Student: The target is a putative Zn-binding protein involved in type VI secretion, from Yersiniaceae. The site is a short strand and its neighbouring loops, and the binder is a nanobody.

Target sequence: MTKPIIVLGDKTDHGGVVTTACSGFKSQGSLVACEGDTVVCPQHGTTVIIGHAQGFSVGGKNVAREGDQTSCGARLIARHYSLSSGR

Starting nanobody: QVQLQESGGGLVQAGGSLRLSCAASGNISSISSMGWYRQAPGKERELVAGINYDGTALYADSVKGRFTISRDNAKNTVYLQMNSLKPEDTAVYYCAVWRPDDIFTESSVLYWGQGTQVTVSS

Structure prediction before any mutation:
């Protein structure tokens, strides 16, 4: 089961926003984020994507997927869902 | 308007290596990202590796550390060096050129090669 890919502008469950996406690749028109990309968290300031997802890597860094954590413990929320998400 | 020609497939023993090539011709000024899909018998086609114009590479986890994608922009050719091959890597390998807006959806592929068979015996 493949979780959705995280792109620039996606949010976290802390209300944070993915502000960088340096992979150079796109998914559905949006730049794909990887581990090490920046998430600005309203509670914790500038944080980074940690990334433990399986799937793809770019430049040795895992592509971020929904549910991956940031350095402040937030979980990433994809806006480009498959219909199978259900929740 | 773009034709893709793969070469370099064949039969190899497990643990062996192969190098695939894909040369693009035609209206090559529109080419951005190139790469490889593969399709094993009875399975859906899956993305293996991609490379953008500046040389940044993307790999599926199943091939990370074993496969290396590279490109020669002057020749409009992409290469896939496949090391430490496993029987699970047996598939038809297809060169692909994507629209710039999505390399993760098969329907975003603008041009496909004809495919080259890679068979890895145990």
């Amino acid at each position: 089961m493949t979780k959705p890919i995280i792109v620039l502008g996606d949010k976290t469950d802390h209300g944070g926003v993915v502000t960088t996406a340096c992979s150079g690749f796109k998914s559905q028109g949006s730049l794909v984020a990887c581990e090490g990309d920046t998430v600005v968290c309203p509670q914790h300031g500038t944080t980074v994507i940690i990334g433990h997802a399986q799937g793809f890597s770019v430049g040795g860094k895992n592509v971020a997927r929904e549910g991956d954590q940031t350095s402040c413990g937030a979980r990433l929320i994809a806006r480009h869902y498959s219909l199978s998400s259900g929740r | 308007q773009v034709q893709l020609q793969e070469s370099g497939g064949g039969l190899v023993q497990a643990g062996g290596s192969l190098r695939l090539s894909c040369a693009a011709s035609g209206n090559i000024s529109s080419i951005s990202s190139m790469g490889w899909y593969r399709q094993a018998p009875g399975k859906e086609r899956e993305l293996v590796a991609g490379i953008n114009y500046d040389g940044t590479a993307l790999y599926a986890d199943s091939v990370k550390g074993r496969f290396t994608i590279s490109r020669d922009n002057a020749k409009n050719t992409v290469y896939l060096q496949m090391n430490s091959l496993k029987p699970e890597d047996t598939a038809v390998y297809y060169c692909a050129v994507w629209r710039p807006d999505d390399i993760f959806t098969e329907s975003s592929v603008l041009y496909w090669g004809q495919g080259t068979q890679v068979t890895v015996s145990s």

How do they meet?

Tutor: All structures and changes in binding here are predictions, not measurements. Numbering runs sequentially along each chain, without an antibody scheme. The binder's CDR2 rests L58 against target F25, F56 and V58, while its framework meets target Q54, G55 and F56. CDR3 follows the target loop from F25 to G29 and sets its F104 among target I5, K26, S27, V32 and F56.

Student: What does L58F/F104K do to this nanobody?

Tutor: Computed binding goes down sharply. The mutant has no reliable placement, so its contacts are unknown. Both original side chains lie against largely hydrophobic surface, where a bulkier ring may fit poorly and a lysine charge would be costly to bury.

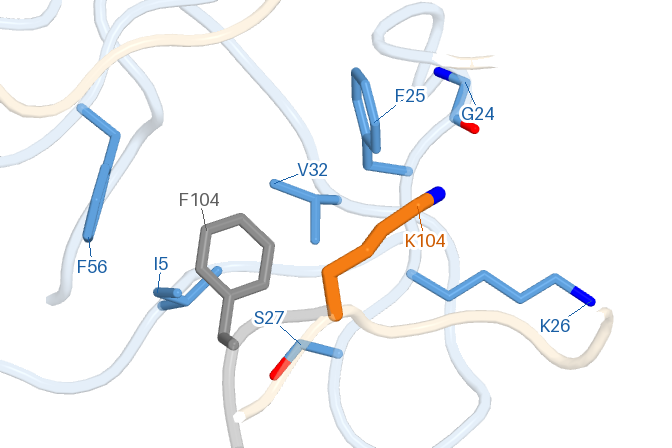
F104K laid onto the earlier pose near target I5, V32 and F56, with the old side chain gray, the new one orange and target residues blue. Only one of the repeated predictions is pictured each time, with dashes for its possible hydrogen bonds; only those that persist from model to model count as bonds in the text.

Student: And D101F/D102N, in CDR3?

Tutor: The modelled interface deteriorates. F101 keeps the backbone hydrogen bond to target Q28 but drops the one to G29. D102 lay against target S27 and Q28 and bonded to the Q28 backbone, whereas N102 only grazes them. Binder I103 and F104 also lose contacts with target K26, suggesting a loosened loop.

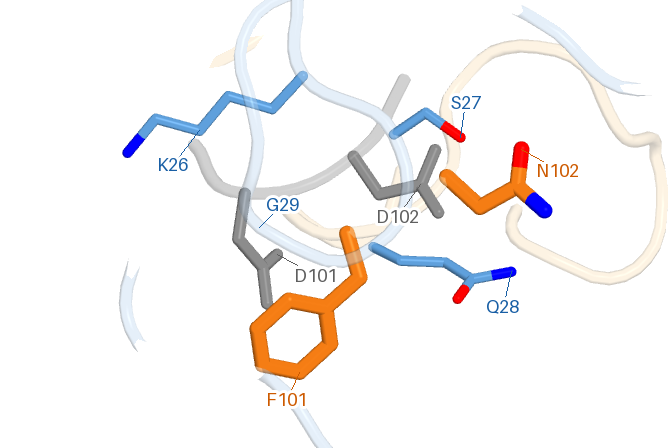
D101F/D102N beside target K26, S27, Q28 and G29.

Student: What about Y53S, in CDR2?

Tutor: Computed binding is essentially unchanged. Neither tyrosine nor serine makes a lasting target contact, which probably explains why the ring is dispensable. The starting design remains the running best.

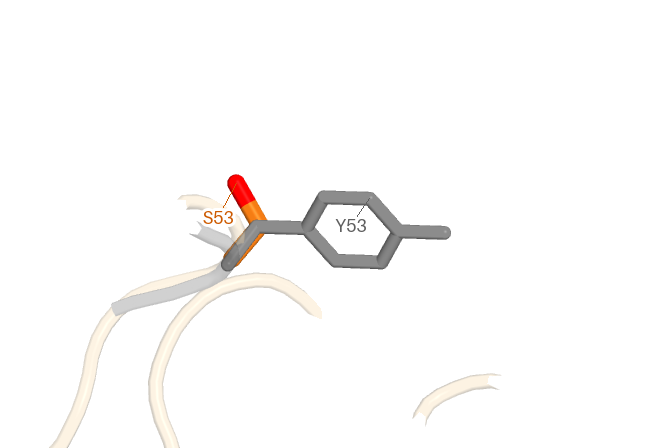
Y53S, with no target residue close enough to be drawn.

Student: How does Y59K/P100M/D102A/I103Y fare?

Tutor: The modelled interface deteriorates badly, with no dependable pose. Previously, binder Y59 paired backbones with target S57, P100 brushed target K26, D102 bonded to target Q28, and I103 met target F25 and K26. With CDR2 and CDR3 altered together, no single mutation can be blamed.

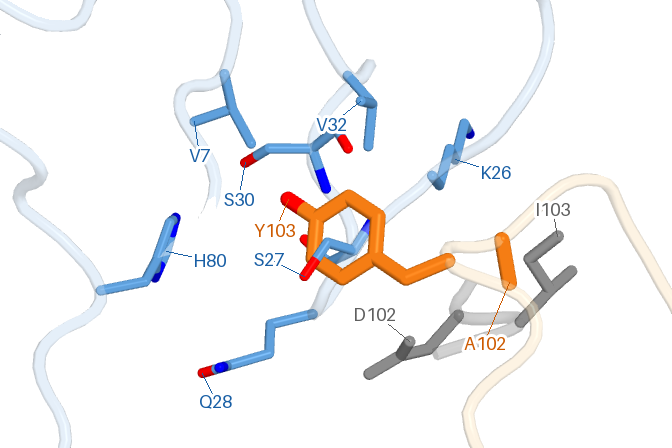
I103Y/D102A laid onto the earlier pose near target K26, S27, Q28 and V32.

Student: What happens with S33V/D101T?

Tutor: Computed binding goes up, and this becomes the running best. In CDR1, V33 only grazes target F25, as serine did. T101 retains aspartate's backbone bonds to target Q28 and G29. The contacts therefore don't explain the gain.

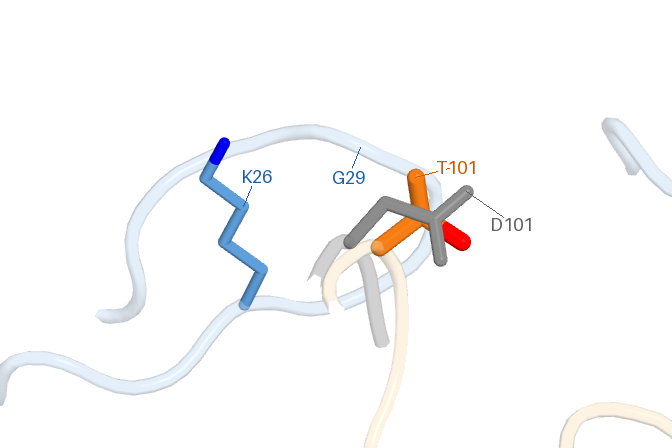
D101T beside target K26 and G29.

Student: And I31K/V33S/T56G/T101N on that background?

Tutor: Computed binding goes down. Binder position 31 stays free of steady contact, and 33 and 56 remain marginal. N101 pairs backbones with target K26 instead of Q28 and G29, and binder D102 slips off target S27. New hydrogen bonds from framework D61 and K64 to target S57 apparently don't compensate.

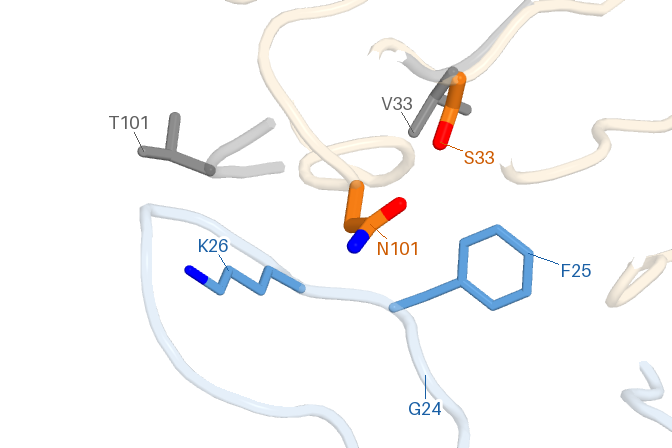
T101N/V33S near target G24, F25 and K26, with the old binder laid onto the new pose.

Student: What comes of T101Y/F104T?

Tutor: The modelled interface deteriorates greatly. Y101 trades backbone bonds with target Q28 and G29 for one with K26. T104 hydrogen-bonds to target S27 and still meets I5, but no longer reaches K26, V32 or F56. Threonine is plausibly too small and polar to cover this patch.

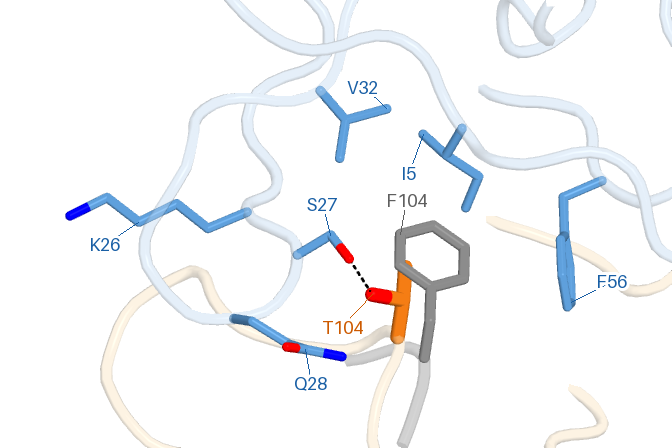
F104T among target I5, S27, V32 and F56.

Student: How about I31R/P100G/D102E/T105S?

Tutor: The modelled interface improves, giving a new running best. E102 keeps aspartate's contacts, adding packing against target K26 and a bond to the G29 backbone, perhaps through its longer reach. R31, G100 and S105 have no steady partners. Binder V33 and T101 now lean on target F25. T101 also moves its backbone pairing from target Q28 and G29 to K26, a bond that binder I103 gives up. Glycine's flexibility may allow this rearrangement, but no mutation is isolated.

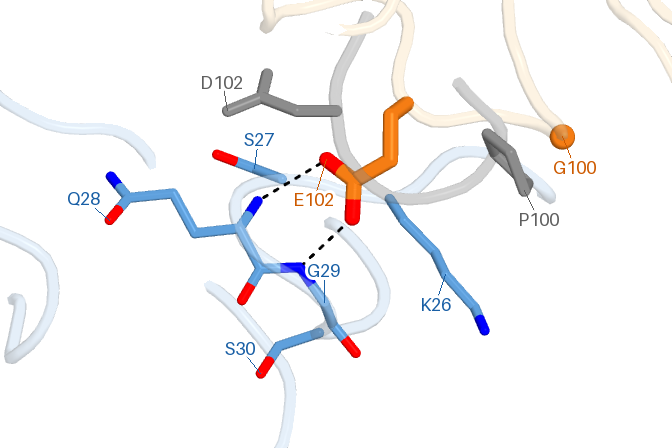
D102E/P100G along target K26 through S30.

Student: What does T101D/E102D/I103F/F104L do?

Tutor: Computed binding goes down steeply. D101 and binder V33 come off target F25, though F103 stays on it. The shorter D102 keeps only its bond to target Q28. L104 holds target I5 and V32 but misses F56 and V63, which phenylalanine reaches in the running best. Lost reach at both positions may contribute.

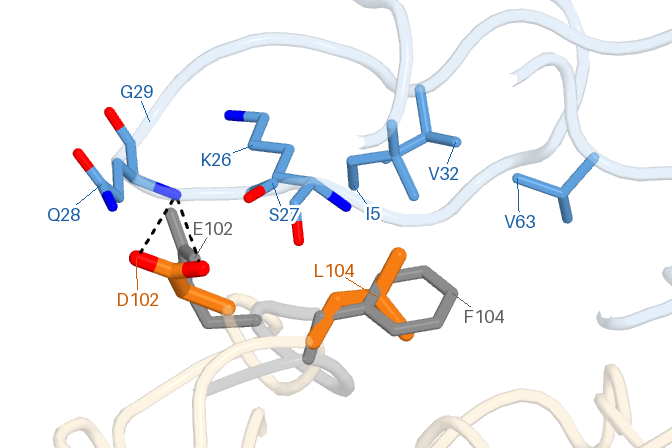
F104L/E102D near target I5, Q28, G29, V32 and V63.

Student: And A57Y/F104H?

Tutor: The modelled interface deteriorates severely, and the mutant cannot be placed with confidence. In CDR2, A57 only skimmed target S57, V58 and G59, and tyrosine may be awkward there. Histidine keeps a ring at binder position 104, but is probably too polar for the hydrophobic surroundings.

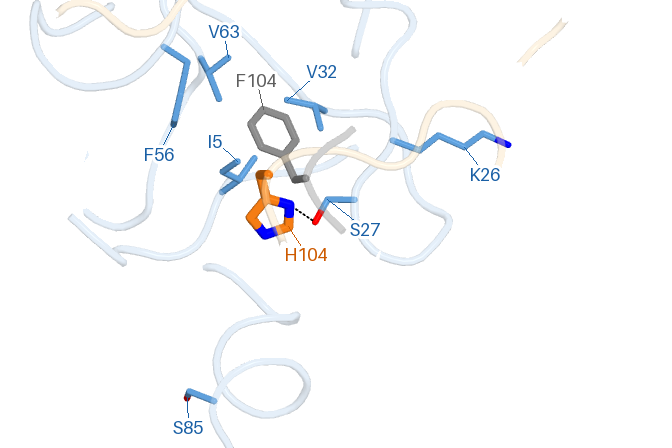
F104H among target I5, V32, F56 and V63.

Student: What about L58F alone?

Tutor: Computed binding goes down. The ring retains target F25 and V58 but loses F56, and binder N52 loses its bond to the target G24 backbone. Both side chains are hydrophobic, so leucine's branched shape seems to matter.

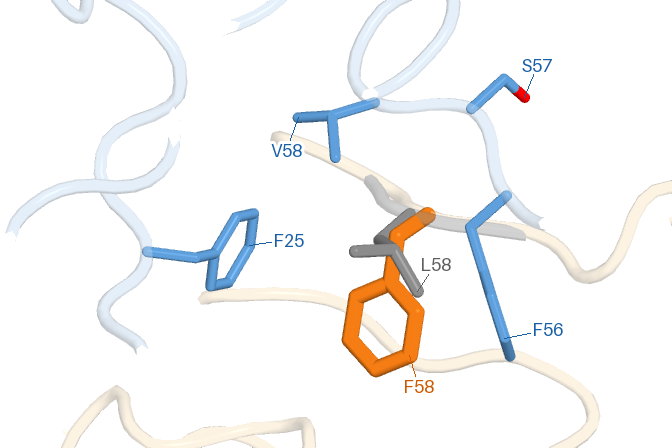
L58F beside target F25, F56, S57 and V58.

Student: How does N52I/L58Q/Y59H/T101A turn out?

Tutor: Computed binding goes down a long way, and no trustworthy pose emerges. Binder N52, L58 and T101 all lay against target F25, while Y59 paired with the target strand. Disturbing so much around that ring, including making position 58 polar, is a plausible cause.

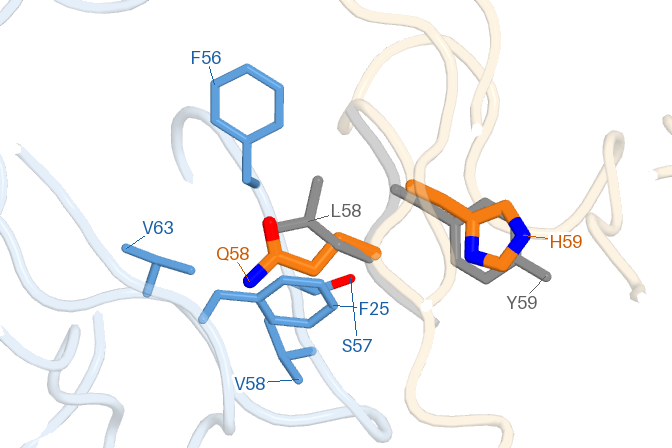
L58Q/Y59H laid onto the earlier pose near target F25, F56, S57 and V58.

Student: And N52Q/Y59A/T101L/F104Y?

Tutor: The modelled interface deteriorates greatly, although the contacts don't show why. Q52 adds a bond to the target S23 backbone, and A59 and L101 preserve their backbone pairings. Y104 keeps target I5, V32 and F56, exchanging V63 for S27. Burying its hydroxyl might be costly, but that is conjecture.

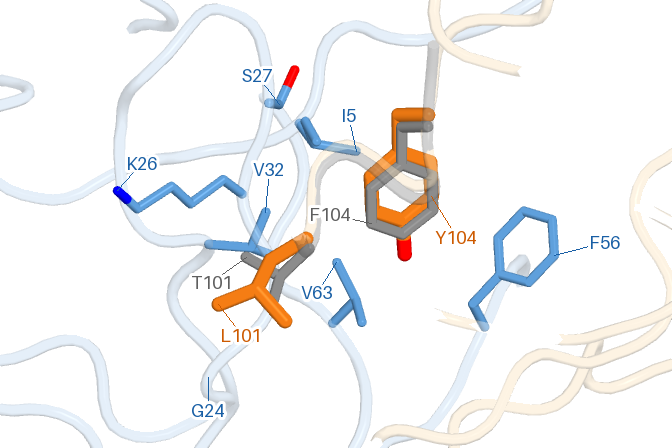
F104Y/T101L near target I5, K26, V32 and F56.

Student: What follows from L58T/F104H?

Tutor: Computed binding goes down heavily, leaving the pose uncertain. Binder L58 and F104 both met target F56 and its hydrophobic neighbours. Smaller, more polar replacements would be expected to shield that surface from water less well.

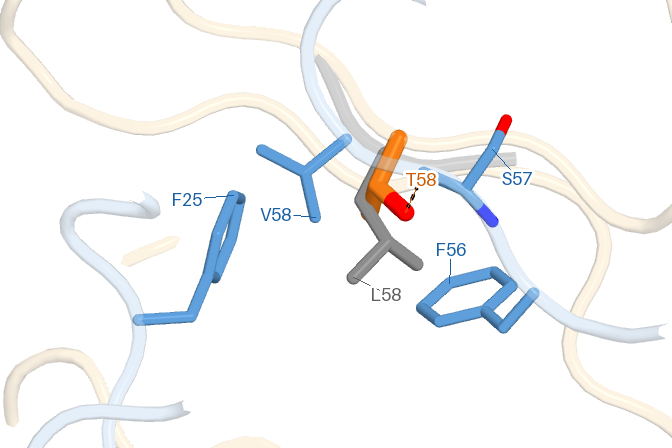
L58T beside target F25, F56, S57 and V58.

Student: What about T101S/E102S?

Tutor: The modelled interface deteriorates. S101 preserves threonine's contacts with target F25 and K26. S102, however, merely brushes target K26, giving up glutamate's packing and its bonds to the Q28 and G29 backbone. That makes binder position 102 the likelier cause.

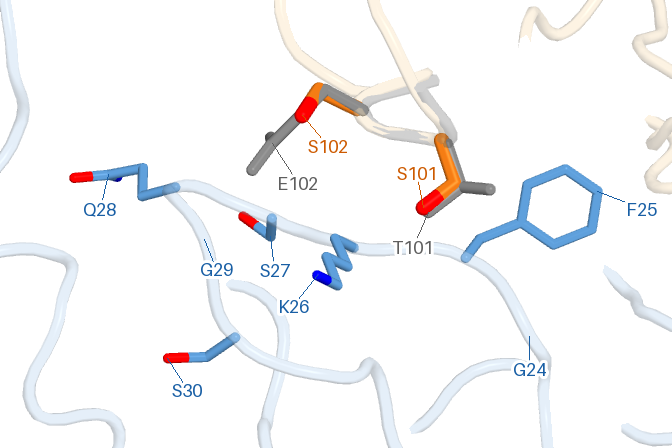
T101S/E102S along target G24 through S30.

Student: And L58D/Y59D?

Tutor: Computed binding goes down drastically, with no credible pose to inspect. Aspartate would put a charge where binder L58 met target F25, F56 and V58, which is probably unfavorable. The bond from binder Y59 to target S57 uses only backbone atoms, so that mutation's role is less clear.

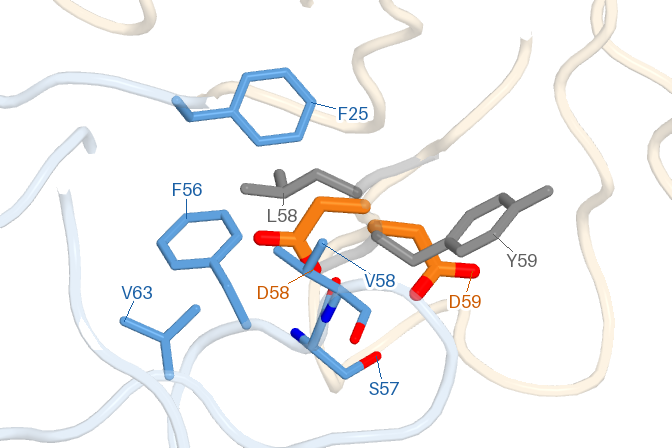
L58D/Y59D laid onto the earlier pose near target F25, F56, S57 and V58.

Student: What does N52R do?

Tutor: Computed binding goes up, making this mutant the running best. Arginine keeps asparagine's bond to the target G24 backbone and its contact with F25, and also lies against G24. Its long chain may cover this loop better while still donating a hydrogen bond. Elsewhere, framework D61 gains contact with target F56, and binder T101 leaves target F25.

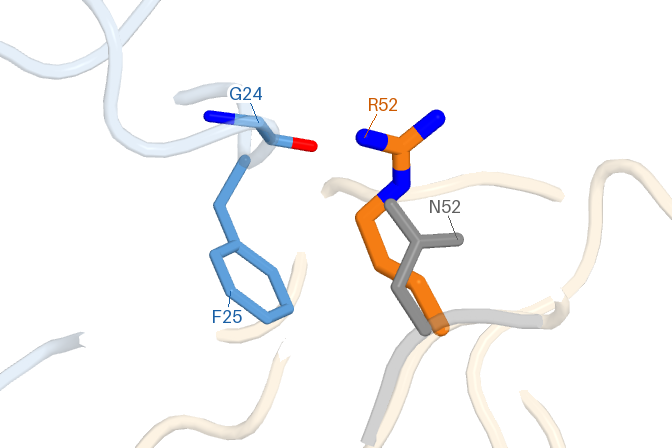
N52R beside target G24 and F25.

Student: How does R52N/T101D/E102D/F104L fare?

Tutor: The modelled interface deteriorates sharply. N52 gives up the packing against target G24, D101 loses the backbone bond to target K26, and D102 retains only target S27. L104 still meets target I5 and F56, as phenylalanine does in the running best, but binder D61 leaves F56. Several losses probably add up.

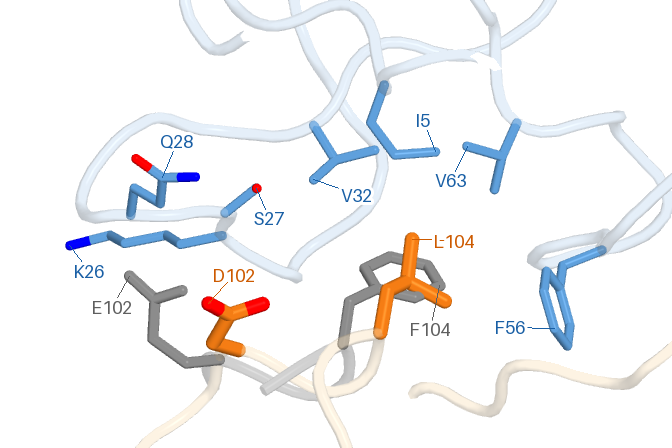
F104L/E102D near target I5, S27, Q28 and F56.

Student: Which design comes out best overall?

Tutor: The one carrying I31R/S33V/N52R/P100G/D101T/D102E/T105S. Its computed binding is far above the starting design's, and its interface is predicted with confidence.

Its sequence: QVQLQESGGGLVQAGGSLRLSCAASGNISSRSVMGWYRQAPGKERELVAGIRYDGTALYADSVKGRFTISRDNAKNTVYLQMNSLKPEDTAVYYCAVWRGTEIFSESSVLYWGQGTQVTVSS

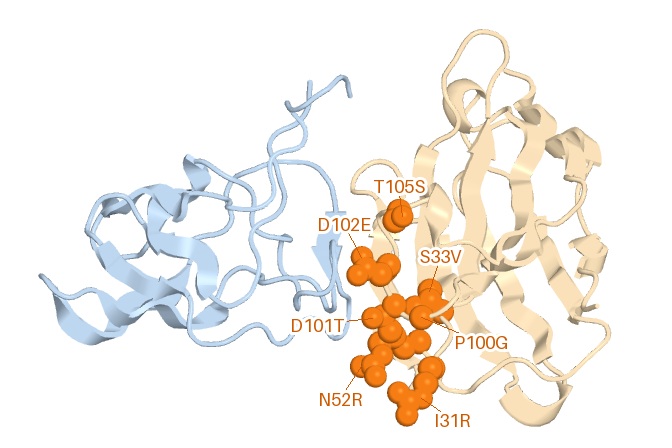
The whole final complex, with the target pale blue, the binder pale orange and side chains that differ from the start as orange spheres.

Student: So what does this target want from a binder?

Tutor: The predictions favor hydrophobic cover over target I5, F25, F56 and V58, bordered by hydrogen bonds to the target backbone. On the binder, that means leucine at 58 and phenylalanine at 104, supported by V33, L47, A60 and I103. They favor arginine at 52 against target G24 and F25 and, less certainly, glutamate at 102 reaching target Q28 and G29. Binder Y59, D61 and T101 supply backbone pairing with target S57, G55 and K26, respectively.

They argue against an aromatic ring at binder position 58, and probably against polar or charged residues there and shorter side chains at 102. Every mutant replacing F104 has much lower computed binding, so although each carries other mutations too, that replacement is best avoided.